Designing a minibinder against a bacterial DUF1428 protein

How does a small helical protein cover a surface where oily methionines and aromatic rings lie among charged side chains and exposed backbone? Burying the oily groups is generally favorable, but polar groups stripped of water need new partners. This site on a bacterial DUF1428 domain-containing protein poses that problem to an 80-residue minibinder, which approaches it mainly with helices 1 and 3.

Target sequence: MAYYDFAVIPVRTSNLAAYRKMVKQGAAAWKRCGALEYVEAIGDGLTPGKRTSFPRSVKAKPDETVGVALLKFKNKAARNKAWKLIMKDPFMNQFDGKTMPFDGKRMFFGGFKPIGGF

Starting binder: SKMTLKEEFEKMYKKAVKMEKKAEKALENGGDPALAEDSDDEDDELLAGLNEAGLRKVISRARFQIYFLSQLLPYLSDDQ

Backbone model:
Amino acid sequence: MAYYDFAVIPVRTSNLAAYRKMVKQGAAAWKRCGALEYVEAIGDGLTPGKRTSFPRSVKAKPDETVGVALLKFKNKAARNKAWKLIMKDPFMNQFDGKTMPFDGKRMFFGGFKPIGGF
Amino acid sequence: SKMTLKEEFEKMYKKAVKMEKKAEKALENGGDPALAEDSDDEDDELLAGLNEAGLRKVISRARFQIYFLSQLLPYLSDDQ
């Protein structure tokens, strides 16, 4: 059964070019590591809502937008293997340890089992 | 033995912290890790062969790994 990871990421608008570069390089890396799908999307007119929303979930600042990421794997075993492989992939050599195009402290992610759809 | 994904990432995190510290000390010593007391470590032999530019790449990779893993670890389950 397919297995998914989803993430919600605050991305400073001034860093979008760097974020797109990371996504492009990451897409190649995740494909090498066996992911079936990798999608990144940026919010389009997201609102704060009354109680909860995508911006509230990551405490987005006025100069930030929200990214969402999806990874699809053949199954949970393939997902766990892919995460081990990505940590060893040359992709990990692309970044300065102090320069990240997003705030990792406020992002979150988790694994999901599909319950329907096509 | 089979390790969970969380256990594997914890091991990688500890190794990255150790590597960063060793590479920083080597860089301070002008690229010579010979002052390290623990000389039978394969990491020390790897670092001994690197010039300053190579040591800086090792440090940068280790710092990225520490940051990335520290953000992921809270979201991994012990039963993975």
């Amino acid at each position: 059964m397919a297995y998914y990871d989803f993430a919600v990421i605050p991305v400073r608008t001034s860093n979008l070019a760097a974020y797109r570069k990371m996504v492009k390089q990451g897409a190649a890396a995740w494909k090498r590591c066996g992911a079936l799908e990798y999608v990144e999307a940026i919010g389009d007119g997201l609102t704060p809502g009354k109680r909860t929303s995508f911006p509230r979930s990551v405490k987005a600042k006025p100069d930030e937008t929200v990214g969402v990421a999806l990874l699809k794997f053949k199954n949970k075993a393939a997902r766990n293997k892919a995460w081990k492989l990505i940590m060893k992939d040359p992709f990990m050599n692309q970044f300065d340890g102090k320069t990240m195009p997003f705030d990792g402290k406020r992002m979150f992610f988790g694994g999901f089992k599909p319950i329907g759809g096509f | 033995s089979k390790m969970t994904l969380k256990e594997e990432f914890e091991k990688m995190y500890k190794k990255a912290v150790k590597m960063e510290k060793k590479a920083e000390k080597a860089l301070e010593n002008g690229g010579d890790p010979a002052l390290a007391e623990d000389s039978d470590d394969e990491d020390d032999e790897l670092l001994a062969g690197l010039n300053e530019a190579g040591l800086r790449k090792v440090i940068s990779r280790a710092r990225f790994q520490i940051y990335f893993l520290s953000q992921l670890l809270p979201y991994l389950s012990d039963d993975q």

Every structure and outcome here comes from a computed prediction, and none is measured by experiment.

1. Q: What does glutamine in place of Phe9 do in the binder's first helix? A: Predicted affinity is about the same, and the starting design remains the running best. The phenyl ring rests against the target's Trp83 and Met87, whereas glutamine hydrogen-bonds to the backbone of Trp83. Helix 3 also gains packing against target Phe91 and Met92, which may help offset the missing ring.

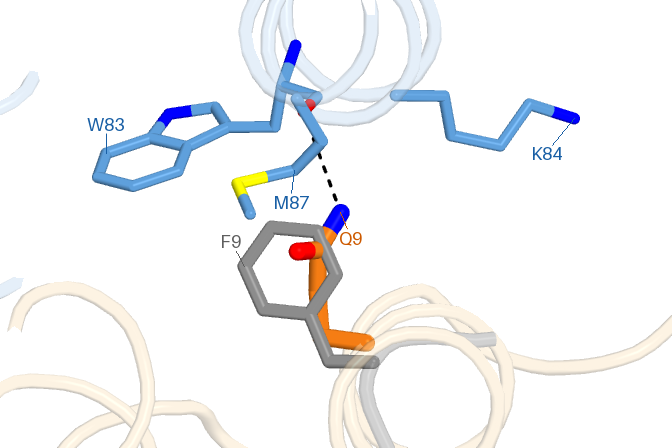
Glutamine in place of Phe9, with the old side chain gray, the new one orange, and target Trp83, Lys84 and Met87 blue. Throughout, dashed lines are the polar contacts of just the one model drawn; only those that persist from model to model count as bonds in the text.

2. Q: What about aspartate in place of Gln80, at the binder's tail? A: The calculation has no real preference, so the mutation is left behind. A hydrogen bond to target Arg79 gives way to a salt bridge with target Lys76, apparently an even trade.

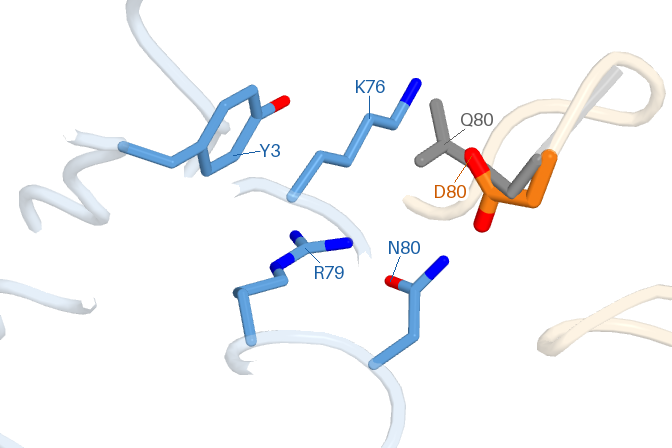
Aspartate in place of Gln80, with target Lys76, Arg79 and Asn80.

3. Q: How does the binder fare with glutamine in place of Glu8 in helix 1 and glutamate in place of Arg63 in helix 3? A: The pair comes out behind in the prediction and is dropped. Beforehand, Glu8 lies against target Lys84, and Arg63 sits near the like charge of target Lys98. Reversing that charge looks sensible on paper, but the variant cannot be placed reliably on the target, so contacts cannot explain the loss or assign it to either mutation.

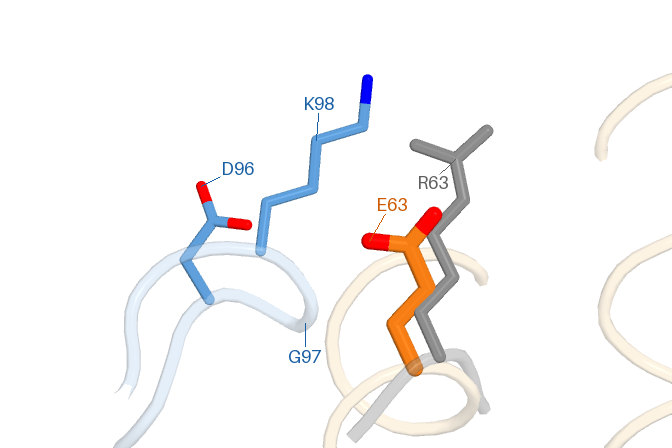
Glutamate in place of Arg63, laid onto the earlier design's pose, with target Asp96, Gly97 and Lys98.

4. Q: What follows from lysine in place of Ser60, in helix 3? A: A large predicted gain, making this the running best. Serine hydrogen-bonds to the backbone of target Phe95, while lysine lies against both Phe95 and Asp96. Its long hydrocarbon stem plausibly suits the ring, and its positive charge the nearby acid, although no salt bridge appears. Neighbors may contribute too: binder Arg61 gains a hydrogen bond to the backbone of target Asp89 and contact with Met92, and binder Arg63 settles against target Lys98.

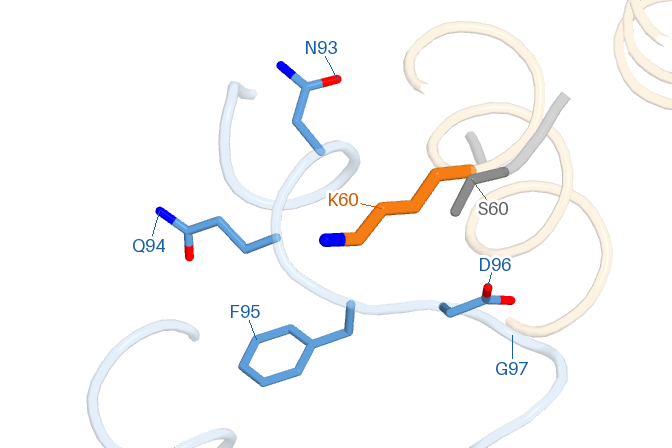
Lysine in place of Ser60, with target Asn93, Phe95 and Asp96.

5. Q: Farther along helix 3, what is the effect of aspartate in place of Tyr67? A: Predicted affinity is lower, and tyrosine stays. Tyrosine covers target Gly97, Met100, Phe102 and Gly104 and hydrogen-bonds to the backbone of the last two. Aspartate makes no lasting contact, and binder Lys60 loses its packing as well. A short, charged side chain seems a poor match for this largely nonpolar patch.

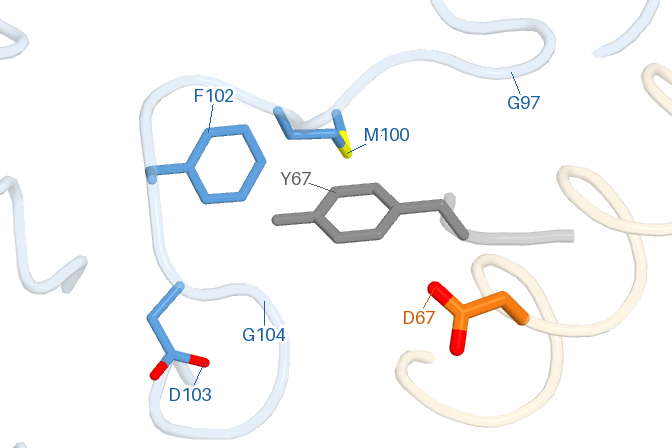
Aspartate in place of Tyr67, with target Gly97, Met100, Phe102 and Gly104.

6. Q: Does phenylalanine in place of Leu5, early in helix 1, change anything? A: The prediction hardly moves, so leucine is retained. Both side chains meet target Asn80, Trp83 and Lys84, which suggests that the ring fits but finds little extra to cover.

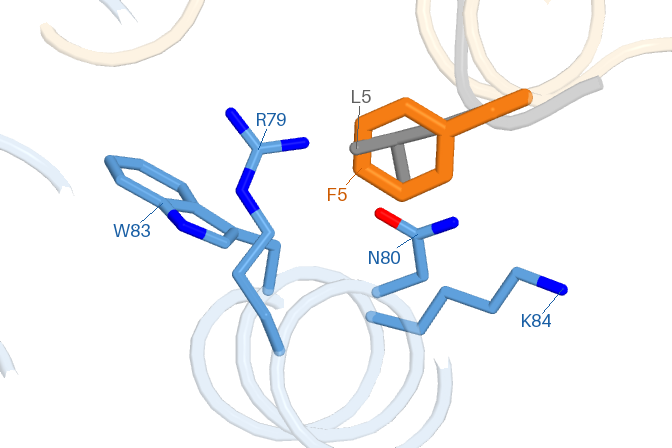
Phenylalanine in place of Leu5, with target Asn80, Trp83 and Lys84.

7. Q: What happens with aspartate in place of Glu8 and, in the loop after helix 3, tyrosine in place of Leu76? A: The calculation disfavors the pair, and neither is kept. Aspartate preserves the salt bridge to target Lys84. Leucine only grazes target Arg79 and Phe109, while tyrosine leans on both and hydrogen-bonds to Arg79. However, binder Gln80 loses its own bond to that arginine, and binder Leu5 leaves target Trp83. Those losses may outweigh the additions, though neither mutation can be blamed alone.

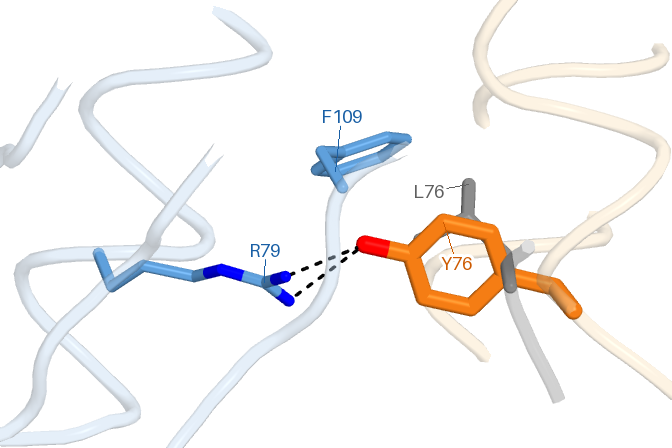
Tyrosine in place of Leu76, with target Arg79 and Phe109.

8. Q: How does alanine in place of Arg61, in helix 3, compare? A: It brings a predicted loss and is set aside. Arginine hydrogen-bonds to the target's Asn93 and to the backbone of Lys88 and Asp89, while lying along Met92 and Asn93. Alanine scarcely reaches Asn93, so the loss probably reflects the vanished network.

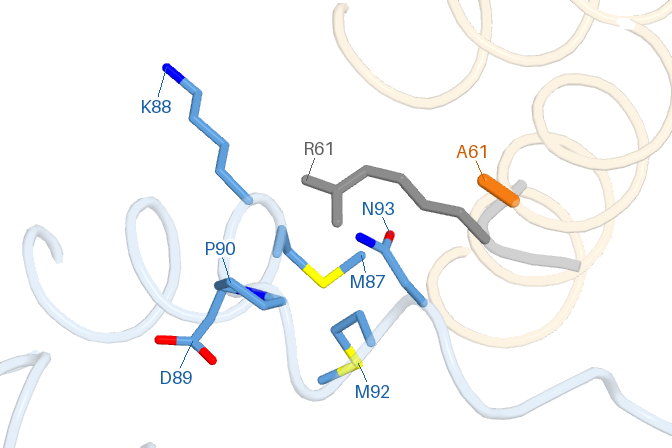
Alanine in place of Arg61, with target Lys88, Asp89, Met92 and Asn93.

9. Q: And phenylalanine in place of Arg61? A: This comes out behind the running best in the prediction. The ring keeps contact with target Met92 but cannot supply arginine's hydrogen bonds, and binder Lys60 slips off target Phe95. Bulk alone appears insufficient.

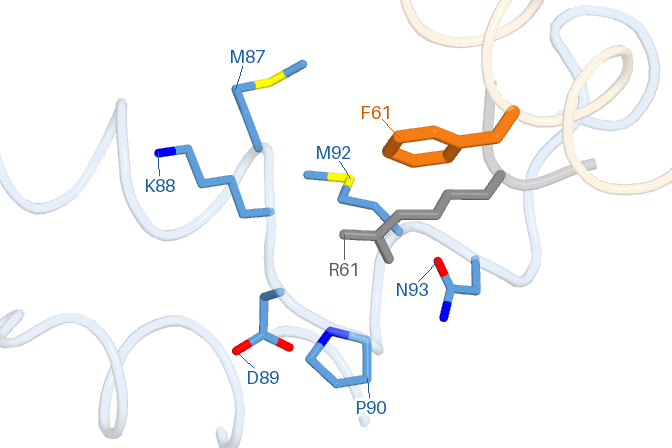
Phenylalanine in place of Arg61, with target Lys88, Asp89, Met92 and Asn93.

10. Q: What of methionine in place of Arg61 together with valine in place of Leu72, both in helix 3? A: Predicted affinity falls, and both are discarded. Methionine touches target Asn93 without hydrogen bonding, while valine keeps leucine's target partners, Trp83 and Phe109. The preceding trials make the missing arginine a likely cause, but valine's share is unknown.

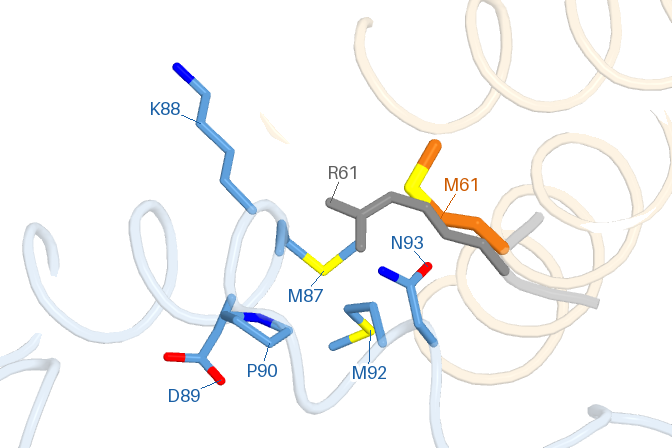
Methionine in place of Arg61, with target Lys88, Asp89, Met92 and Asn93.

11. Q: Where does glutamine in place of Arg61 leave the design? A: It is disfavored by the calculation, so arginine remains. Glutamine can donate hydrogen bonds, yet here it merely rests against target Asn93. Taken together, the replacements suggest that this spot calls for both arginine's reach and its multiple donor groups.

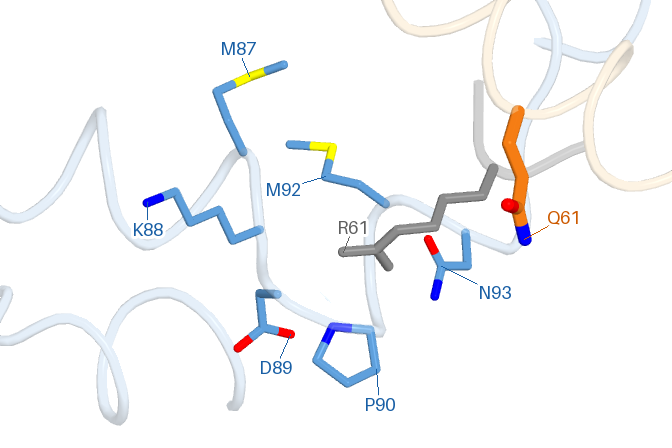
Glutamine in place of Arg61, with target Lys88, Asp89, Met92 and Asn93.

12. Q: What comes of histidine in place of Tyr67 with leucine in place of Gln71, a helical turn away? A: The prediction is about level, leaving the running best unchanged. Histidine retains target Gly97 and Met100 but lacks tyrosine's other contacts, including the backbone bonds. Glutamine meets only target Gly104, whereas leucine also reaches Phe102 and Met107, perhaps making up for the smaller ring.

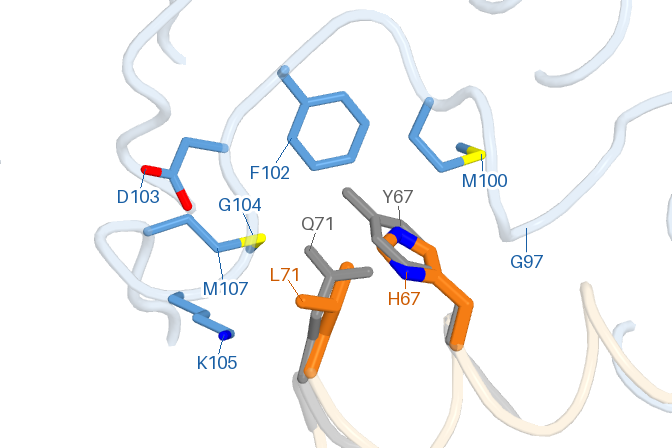
Histidine in place of Tyr67 and leucine in place of Gln71, with target Met100, Phe102, Gly104 and Met107.

13. Q: Back in helix 1, what does leucine in place of Phe9 do? A: Predicted affinity is higher, and this becomes the running best. Phenylalanine sits against target Trp83 and Met87, but leucine only brushes them, so the contacts do not explain the gain. Together with the neutral result for glutamine, it suggests that the ring is dispensable.

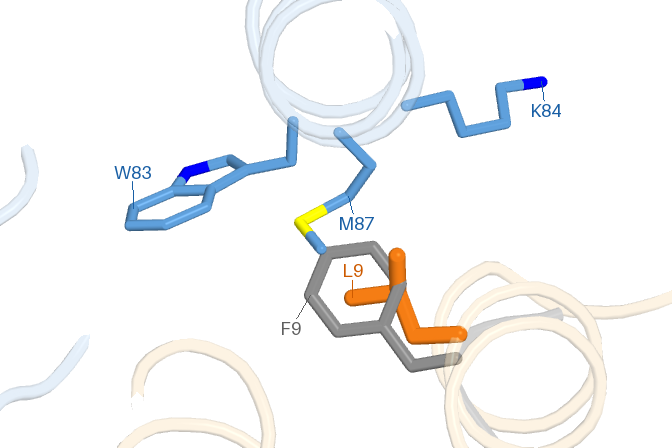
Leucine in place of Phe9, with target Trp83, Lys84 and Met87.

14. Q: Next door, how does asparagine in place of Glu8 fare? A: There is no clear predicted change, and glutamate stays. Asparagine gives up the salt bridge with target Lys84 but still lies against it, and binder Leu76 gains contact with target Phe109. The charge pair may be worth little, as is common where water competes.

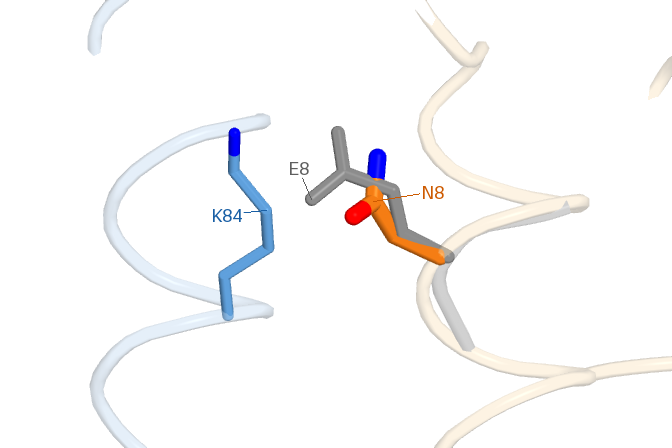
Asparagine in place of Glu8, with target Lys84.

15. Q: What is the result of phenylalanine in place of Tyr67 with alanine in place of Gln71? A: The calculation favors the pair, and both join the running best. Phenylalanine forgoes tyrosine's backbone hydrogen bonds but covers target Gly97, Met100, Phe102 and Gly104. Alanine touches target Gly104 and Met107, as glutamine does by this stage. Shedding polar groups may lower the cost of displacing water here, but neither mutation is tested alone, so the credit belongs to the pair.

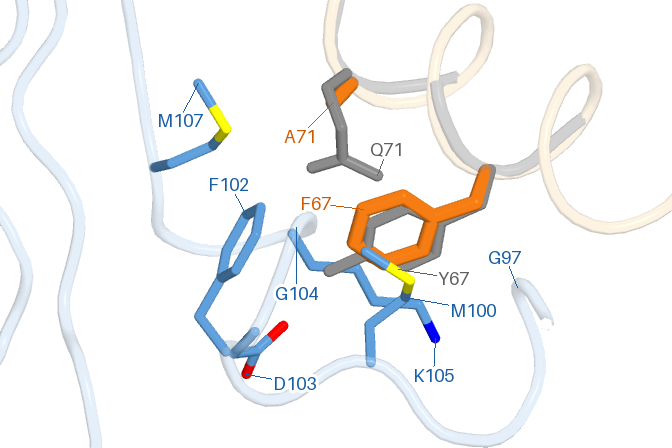
Phenylalanine in place of Tyr67 and alanine in place of Gln71, with target Met100, Phe102, Gly104 and Met107.

16. Q: What does tryptophan in place of Phe67 bring? A: The two roughly tie in the prediction, and phenylalanine is kept. The larger ring covers the same target residues, so its extra area seems to add little. Elsewhere, binder Gln65 gains contact with target Met87, while binder Phe68 loses target Trp30.

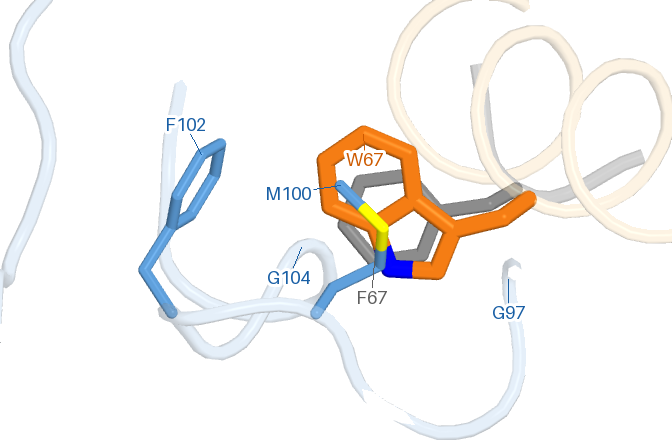
Tryptophan in place of Phe67, with target Gly97, Met100, Phe102 and Gly104.

The best design overall comes from trial 15 and carries four mutations: Leu9, Lys60, Phe67 and Ala71. It comes out far ahead of the start in the prediction, with a confidently modelled interface.

Final binder: SKMTLKEELEKMYKKAVKMEKKAEKALENGGDPALAEDSDDEDDELLAGLNEAGLRKVIKRARFQIFFLSALLPYLSDDQ

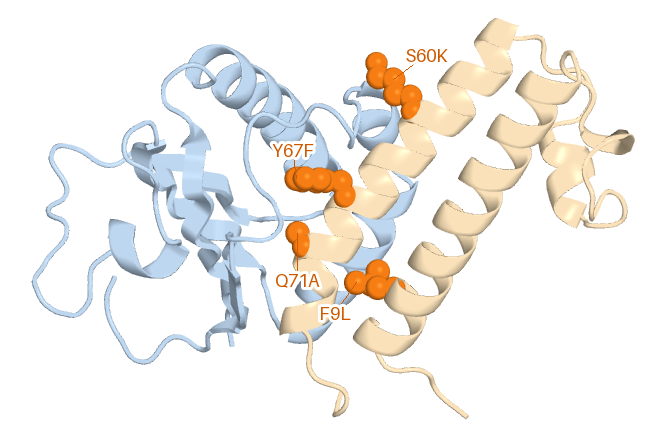
The final complex, with the target pale blue, the binder pale orange, and side chains that differ from the start as orange spheres.

What, then, does this target want? The predictions favor a largely nonpolar face on helix 3. Binder Phe64, Phe68, Leu69 and Leu72 cover a surface that includes target Trp83, Met87, Met92 and Phe95, while binder Tyr75 meets target Phe108 and Phe109. None is mutated alone, so their importance is inferred from contacts. At binder position 67 the calculation prefers an aromatic ring, with phenylalanine or tryptophan doing best alongside alanine at 71.

Beside that face, the predictions favor long, positive side chains: lysine at 60, against target Phe95 and Asp96, and arginine at 61, reaching the target's backbone. Helix 1 appears more tolerant, with leucine favored at 9, leucine or phenylalanine accepted at 5, and glutamate or asparagine at 8. The predictions argue against replacing Arg61, putting aspartate at 67, or assuming that an added hydrogen bond or complementary charge must help.